Engineer: The target is a DUF4913 domain-containing protein from Micrococcaceae: MTAQDQDPEKPSLIYGSAEEFLHLQLLPSYNRIIDSRNGKWCRQWYLHPEALSRVDALWQAWEHFRLVPATGMSVWWHDHADPHMAILLSQKGPFHACGPDRHHSPEPFPCDYAPAGWFPSEKTTAQGPPRSSR

The starting design is a 63-residue minibinder: NALVDEARRMAGAVGNKYEARTIIRYVEKSLERYRLYVDDEEEIERAAAEIEEILAELREMAQ

Computed backbone of the complex, before any changes:
């Protein structure tokens, strides 16, 4: 138990969760028409694996780049916000099957598993070399 | 606690096992981040206990 115990200079988050970031920063930043004809947005965005992952990534990147002088927010917009939001709002994006009041999850793509042993689990390697005291 | 409230809302909205699996991974990741940014160990323990209850429900749905 040593993380953050004595790091008084760690940057404080502006937002406490991806949902707070979405409602207070991300969505207010987009002044455009979003409805079933002009773009797709699902009110239950968090039930779409792709959307959840992209919004979470946008939040984490935003918390970093807001602290980078001069170019940070330009990089965030160009490299993060623009490409992610273009996909999220697209007619063929993760919300393609949803309506304004109706969430509809897509099925996973069909995909075969690899032959046994090709991707052994790495979870059981958490124990590293014996820890030295201090 | 916003982390726990978010997790409860997401768990209550899950409609199939694939959504449950996605939410499990997200909630686990969110708890890991919570431990890194919050200094109050007592609050962390309370939040983690509530989160584990929610995860148990989600894991049943994800079977």
């Amino acid at each position: 138990m040593t993380a953050q115990d004595q790091d008084p200079e760690k940057p404080s988050l502006i937002y406490g969760s991806a949902e707070e970031f979405l409602h207070l920063q991300l969505l207010p930043s987009y002044n455009r028409i979003i409805d079933s004809r002009n773009g797709k947005w699902c009110r239950q965005w968090y039930l779409h694996p792709e959307a959840l992952s992209r919004v979470d990534a946008l939040w984490q990147a935003w918390e970093h780049f807001r602290l980078v002088p001069a170019t940070g927010m330009s990089v965030w917009w160009h490299d993060h916000a623009d490409p992610h939001m273009a996909i999220l709002l697209s007619q063929k994006g993760p919300f393609h099957a949803c309506g304004p009041d109706r969430h509809h999850s897509p099925e996973p793509f069909p995909c075969d598993y690899a032959p046994a042993g090709w991707f052994p689990s790495e979870k059981t390697t958490a124990q590293g070399p014996p820890r030295s005291s201090r | 606690n916003a982390l726990v409230d978010e997790a409860r809302r997401m768990a209550g909205a899950v409609g199939n096992k694939y959504e449950a699996r996605t939410i499990i991974r997200y909630v686990e990741k969110s708890l890991e981040r919570y431990r890194l940014y919050v200094d109050d160990e007592e609050e962390i323990e309370r939040a983690a206990a509530e989160i584990e209850e929610i995860l148990a429900e989600l894991r049943e749905m994800a079977q």

Where does it sit?

Analyst: All structures and effects here are predictions, and real binding may differ. The binder lays two helices over target Y46, L47, P49 and L52. Salt bridges flank this nonpolar patch, linking binder R9 on helix 1 to target E19, and binder K29 and R33 on helix 2 to target D56.

Engineer: With that as the parent sequence, what does N16→R + R35→Q + D39→S do?

Analyst: It comes out behind in the prediction. In the parent, binder loop residues N16 and D39 graze target S105 and K10 respectively, and binder R35 has no lasting contact. The variant cannot be placed reliably, and no single edit can be blamed.

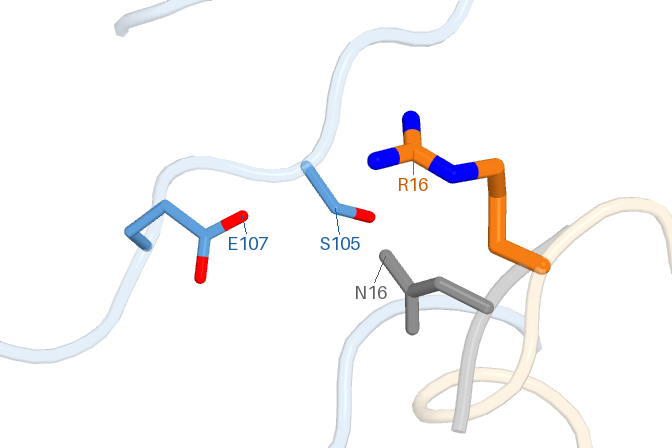
Binder N16→R is shown with target S105 and E107, with the old side chain gray, the new one orange and target residues blue. In every panel, a dashed line is a polar contact in that particular model; the text counts only contacts that most of the models share.

Engineer: What about D39→M alone?

Analyst: That is expected to reduce affinity. An acid at the edge of target K10 becomes nonpolar, and the binding pose turns uncertain. Negative charge near that lysine may help even without close contact.

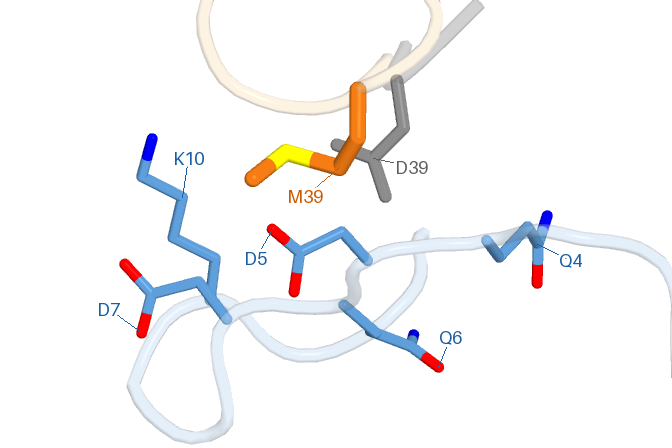
Binder D39→M is shown with target Q4, D5, Q6, D7 and K10.

Engineer: And D39→E?

Analyst: Predicted affinity is about unchanged, so the parent stays. Glutamate loses the faint touch on target K10 but keeps the charge, which fits charge mattering more than contact here.

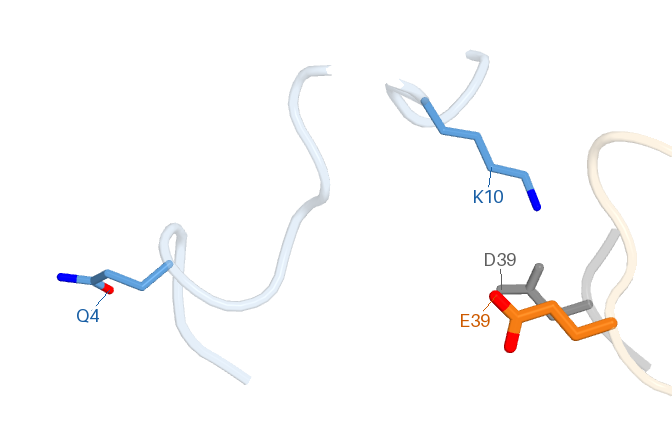
Binder D39→E appears with target Q4 and K10.

Engineer: How does R9→N + Y18→N + L36→V fare?

Analyst: It falls behind in the prediction, with no dependable pose. The edits remove the arginine bridging to target E19, the ring lying against target P108 and the leucine brushing target K10. Losing the salt bridge is a plausible cause, but it is not isolated.

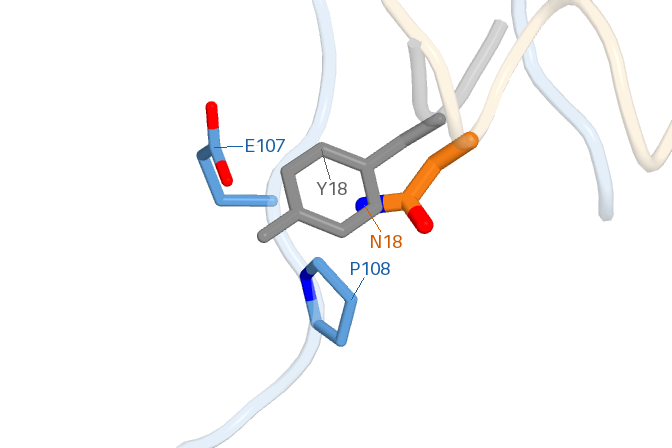
Binder Y18→N appears with target E107 and P108.

Engineer: What about L3→F + E32→P + L36→Y?

Analyst: This variant comes out ahead in the prediction and becomes the parent sequence. Where binder L36 only brushed target K10, Y36 rests against it and makes a backbone hydrogen bond. Binder F3 gains a light touch on target G16. Binder position 32 stays off the interface, and proline usually strains a helix.

Elsewhere, binder A2 now meets target G16, while binder E6 lies against target S17, hydrogen-bonds to the backbone of target A18 and loses its close approach to the like charge of target E19. The credit belongs to the edits as a group.

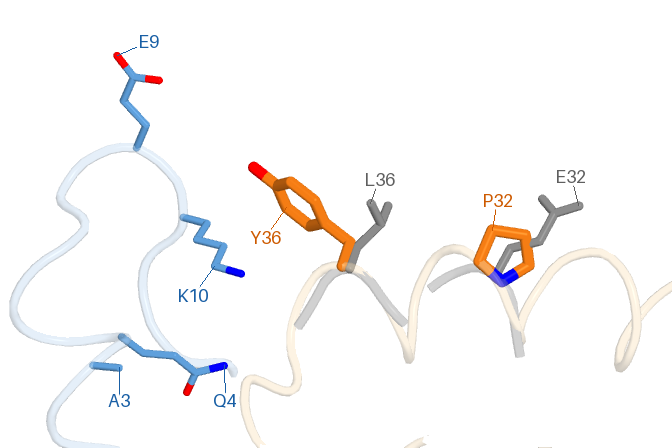
Binder L36→Y + E32→P is shown with target A3, Q4, E9 and K10.

Engineer: What does Y18→Q do?

Analyst: It is expected to enhance affinity greatly, and it is carried forward. The tyrosine on helix 2 lay against target E107 and P108, whereas glutamine holds no regular contact. The contacts do not explain the gain.

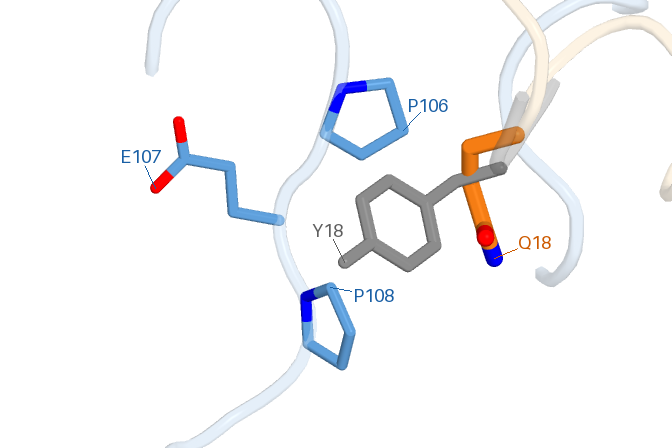
Binder Y18→Q is drawn with target P106, E107 and P108.

Engineer: And Y36→F?

Analyst: The prediction puts it behind. Removing the hydroxyl preserves both the packing and the backbone hydrogen bond with target K10, and binder D39 even gains a salt bridge to that lysine. Nothing in these contacts accounts for the loss.

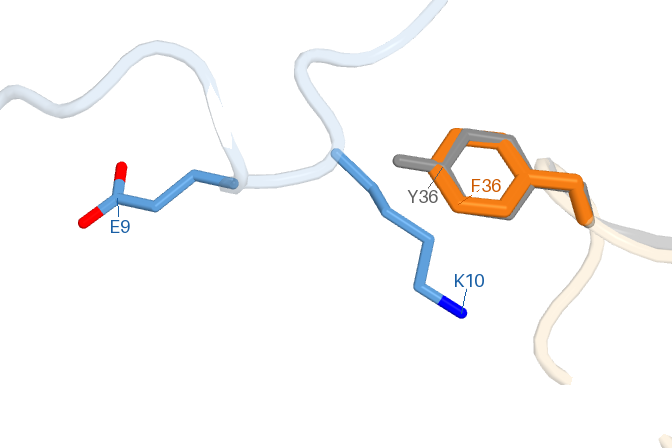
Binder Y36→F is drawn with target E9 and K10.

Engineer: How about A13→F + Y26→W + R33→S?

Analyst: Predicted affinity drops sharply, and no reliable pose emerges. In the parent, binder A13 fits against target Y46, binder Y26 covers target L52 and hydrogen-bonds to target D56, and binder R33 pairs with that aspartate while touching target Q60. Larger rings may crowd the interface, and serine cannot keep the salt bridge, but these effects cannot be separated.

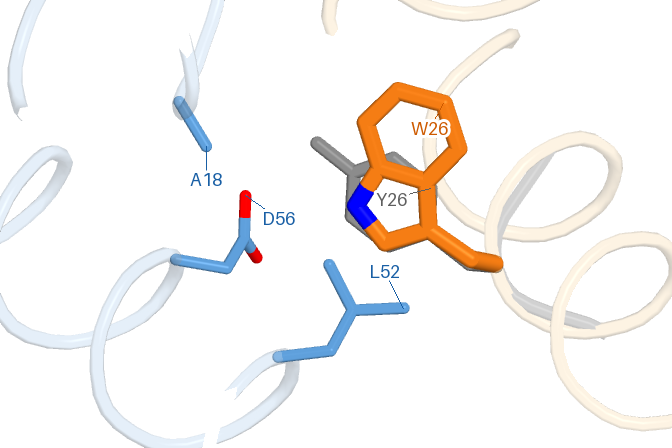
Binder Y26→W, laid onto the earlier design's pose, is shown with target A18, L52 and D56.

Engineer: What happens with A2→F?

Analyst: It comes out far behind in the prediction. Like alanine, the ring contacts target G16, but binder E6 loses its hydrogen bond to the target A18 backbone. Binder Y37 also leaves target K10, though binder D39 gains a salt bridge there. The extra bulk probably shifts how helix 1 sits.

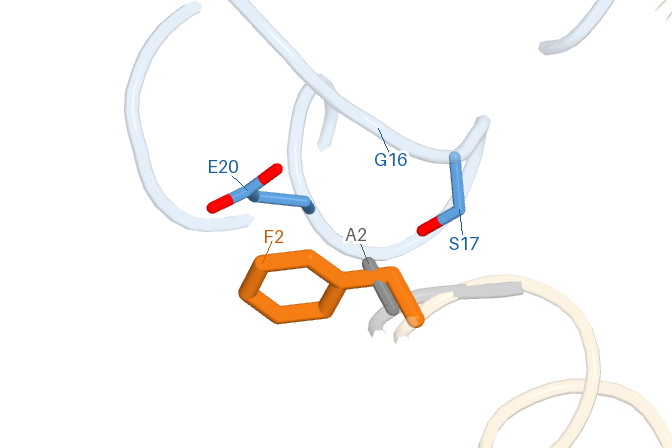
Binder A2→F appears with target G16, S17 and E20.

Engineer: And M10→F?

Analyst: This edit is expected to enhance affinity and joins the parent sequence. Methionine on helix 1 touched target Y46, while phenylalanine also reaches target W45 and E19. A broad, rigid ring seems to fit this aromatic surface better than a flexible chain.

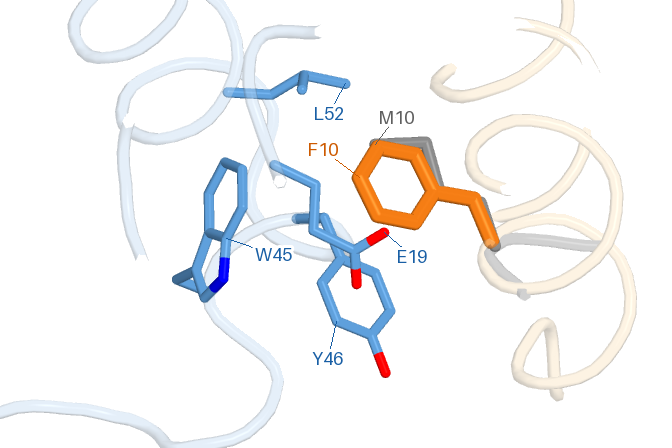
Binder M10→F appears with target E19, W45, Y46 and L52.

Engineer: What about A2→G + F3→Y + R33→Q?

Analyst: A large loss of affinity is predicted. Binder G2 only skims target G16 and S17, and binder Y3 stays as peripheral as F3. Binder Q33 still lies along target W59 and Q60 and hydrogen-bonds to the latter, but the salt bridge to target D56 is gone. Both looser packing and lost charge may contribute.

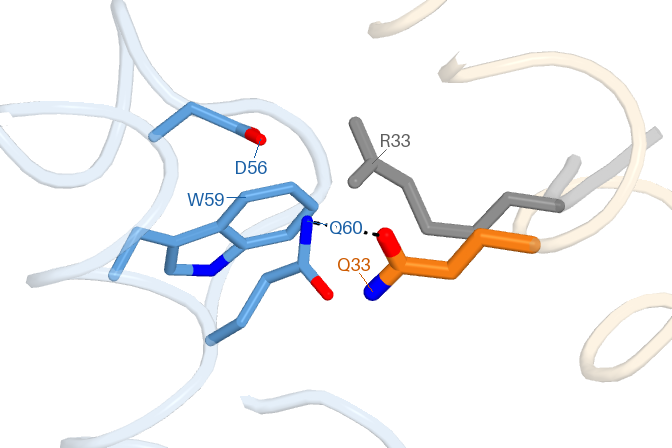
Binder R33→Q is shown with target D56, W59 and Q60.

Engineer: Binder E6 is near target E19 in this parent. What does E6→H do?

Analyst: It is expected to reduce affinity greatly, and the pose becomes uncertain. Despite the nearby like charge, the glutamate rests on target S17 and hydrogen-bonds to the backbone of target A18 and E19. A carboxylate suits exposed backbone NH groups at the start of a helix, and histidine probably cannot cap them as well.

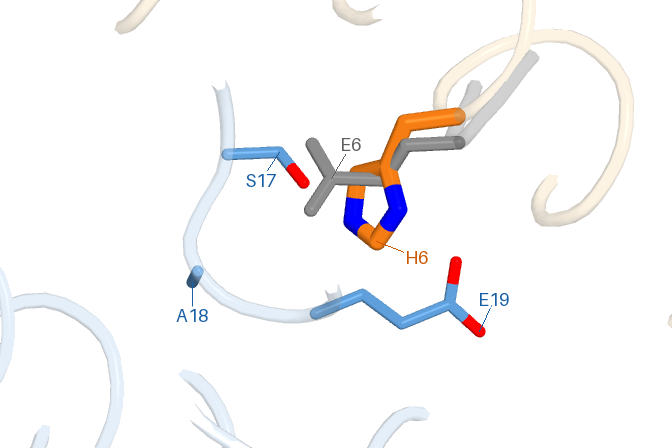
Binder E6→H is shown with target S17, A18 and E19.

Engineer: And E19→R, on the binder?

Analyst: That lands far behind in the prediction, without a settled pose. This helix 2 glutamate lies against target L47 and hydrogen-bonds to target H103 and S105. Arginine is longer, positive and a hydrogen-bond donor, so it likely cannot replace an acceptor there.

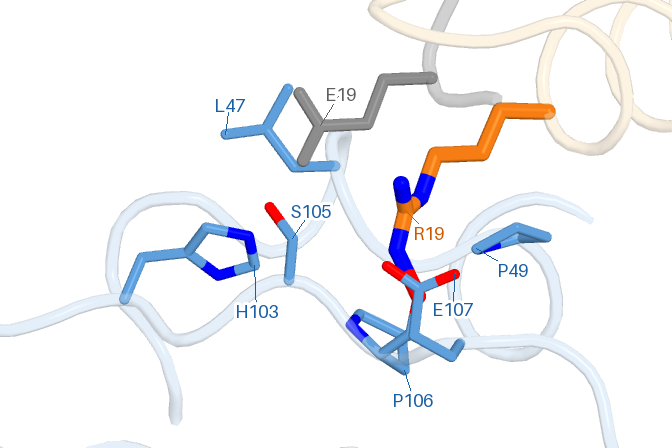
Binder E19→R is drawn with target L47, P49, H103, S105, P106 and E107.

Engineer: What does A2→G do alone?

Analyst: It lowers predicted affinity. Alanine's fit against target G16 gives way to a glancing contact with target S17. Since phenylalanine also fares worse, a methyl group appears to suit the space, and glycine may loosen the helix too.

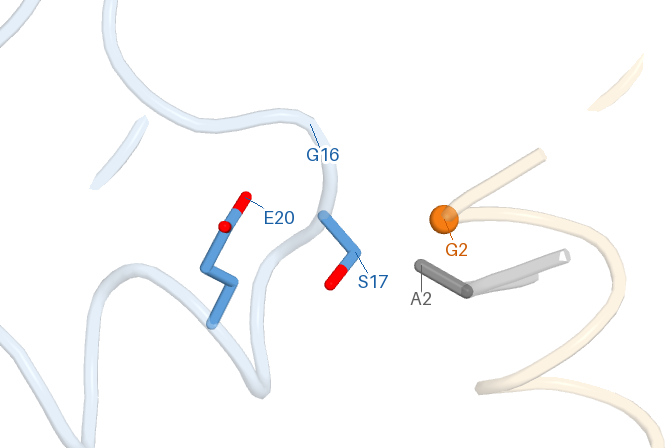
Binder A2→G is drawn with target G16, S17 and E20.

Engineer: And R25→K?

Analyst: It comes out about level in the prediction, so arginine stays. Binder R25 only grazes target P49, and lysine keeps the charge without a persistent contact, so little seems to be at stake.

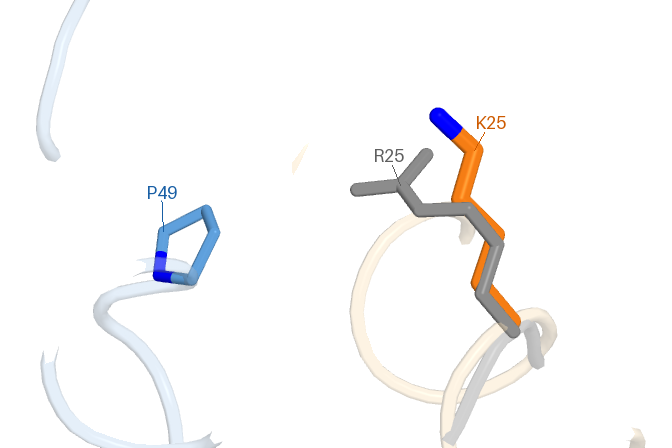
Binder R25→K appears with target P49.

Engineer: How does F3→L + E6→N + E19→Q fare?

Analyst: Expected affinity falls steeply, and the binder cannot be placed with confidence. Binder F3 only skims target G16 and S17, but the two glutamates hydrogen-bond to the target's A18 and E19 backbone and to its H103 and S105. Neutral amides may be poorer partners, though no edit is isolated.

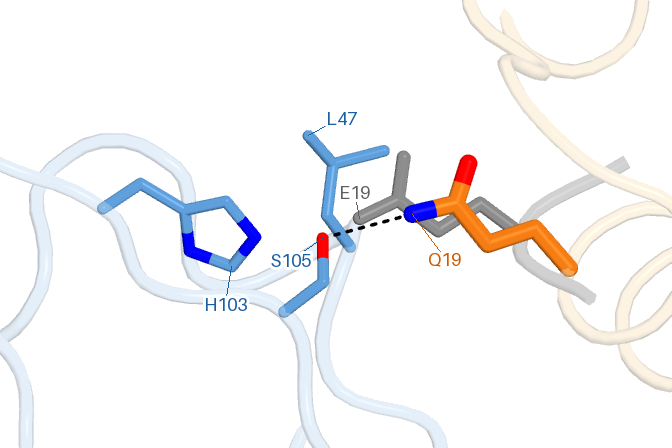
Binder E19→Q appears with target L47, H103 and S105.

Engineer: Which design is best overall?

Analyst: The one carrying L3→F + M10→F + Y18→Q + E32→P + L36→Y, which has a confidently modelled interface and comes out far ahead of the start in the prediction: NAFVDEARRFAGAVGNKQEARTIIRYVEKSLPRYRYYVDDEEEIERAAAEIEEILAELREMAQ

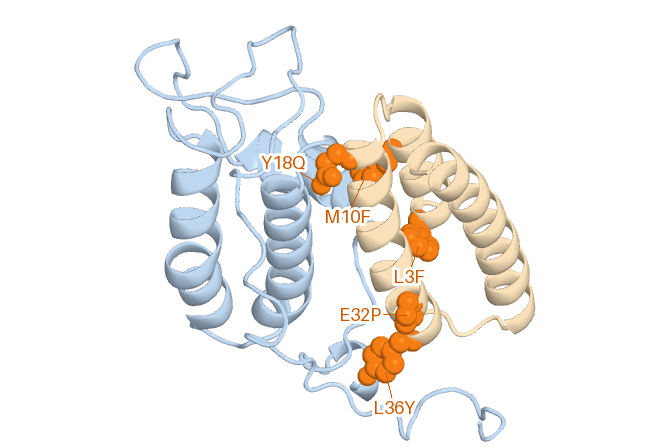
The whole final complex shows the target in pale blue and the binder in pale orange, with side chains that differ from the start as orange spheres.

Engineer: What does this target want from a binder?

Analyst: The predictions favor glutamate at binder positions 6 and 19, the first for the backbone of target A18 and E19, the second for target H103 and S105. They favor a small alanine at binder position 2 against target G16, and phenylalanine at 10 against target W45 and Y46. Glutamine beats tyrosine at binder position 18, and tyrosine beats phenylalanine at 36, for unclear reasons.

With support only from combined edits, they also favor keeping binder R9 and R33 opposite target E19 and D56, and binder A13 and Y26 on the nonpolar patch. They disfavor bulk or glycine at binder position 2, losing the acid at 39, and replacing either hydrogen-bonding glutamate.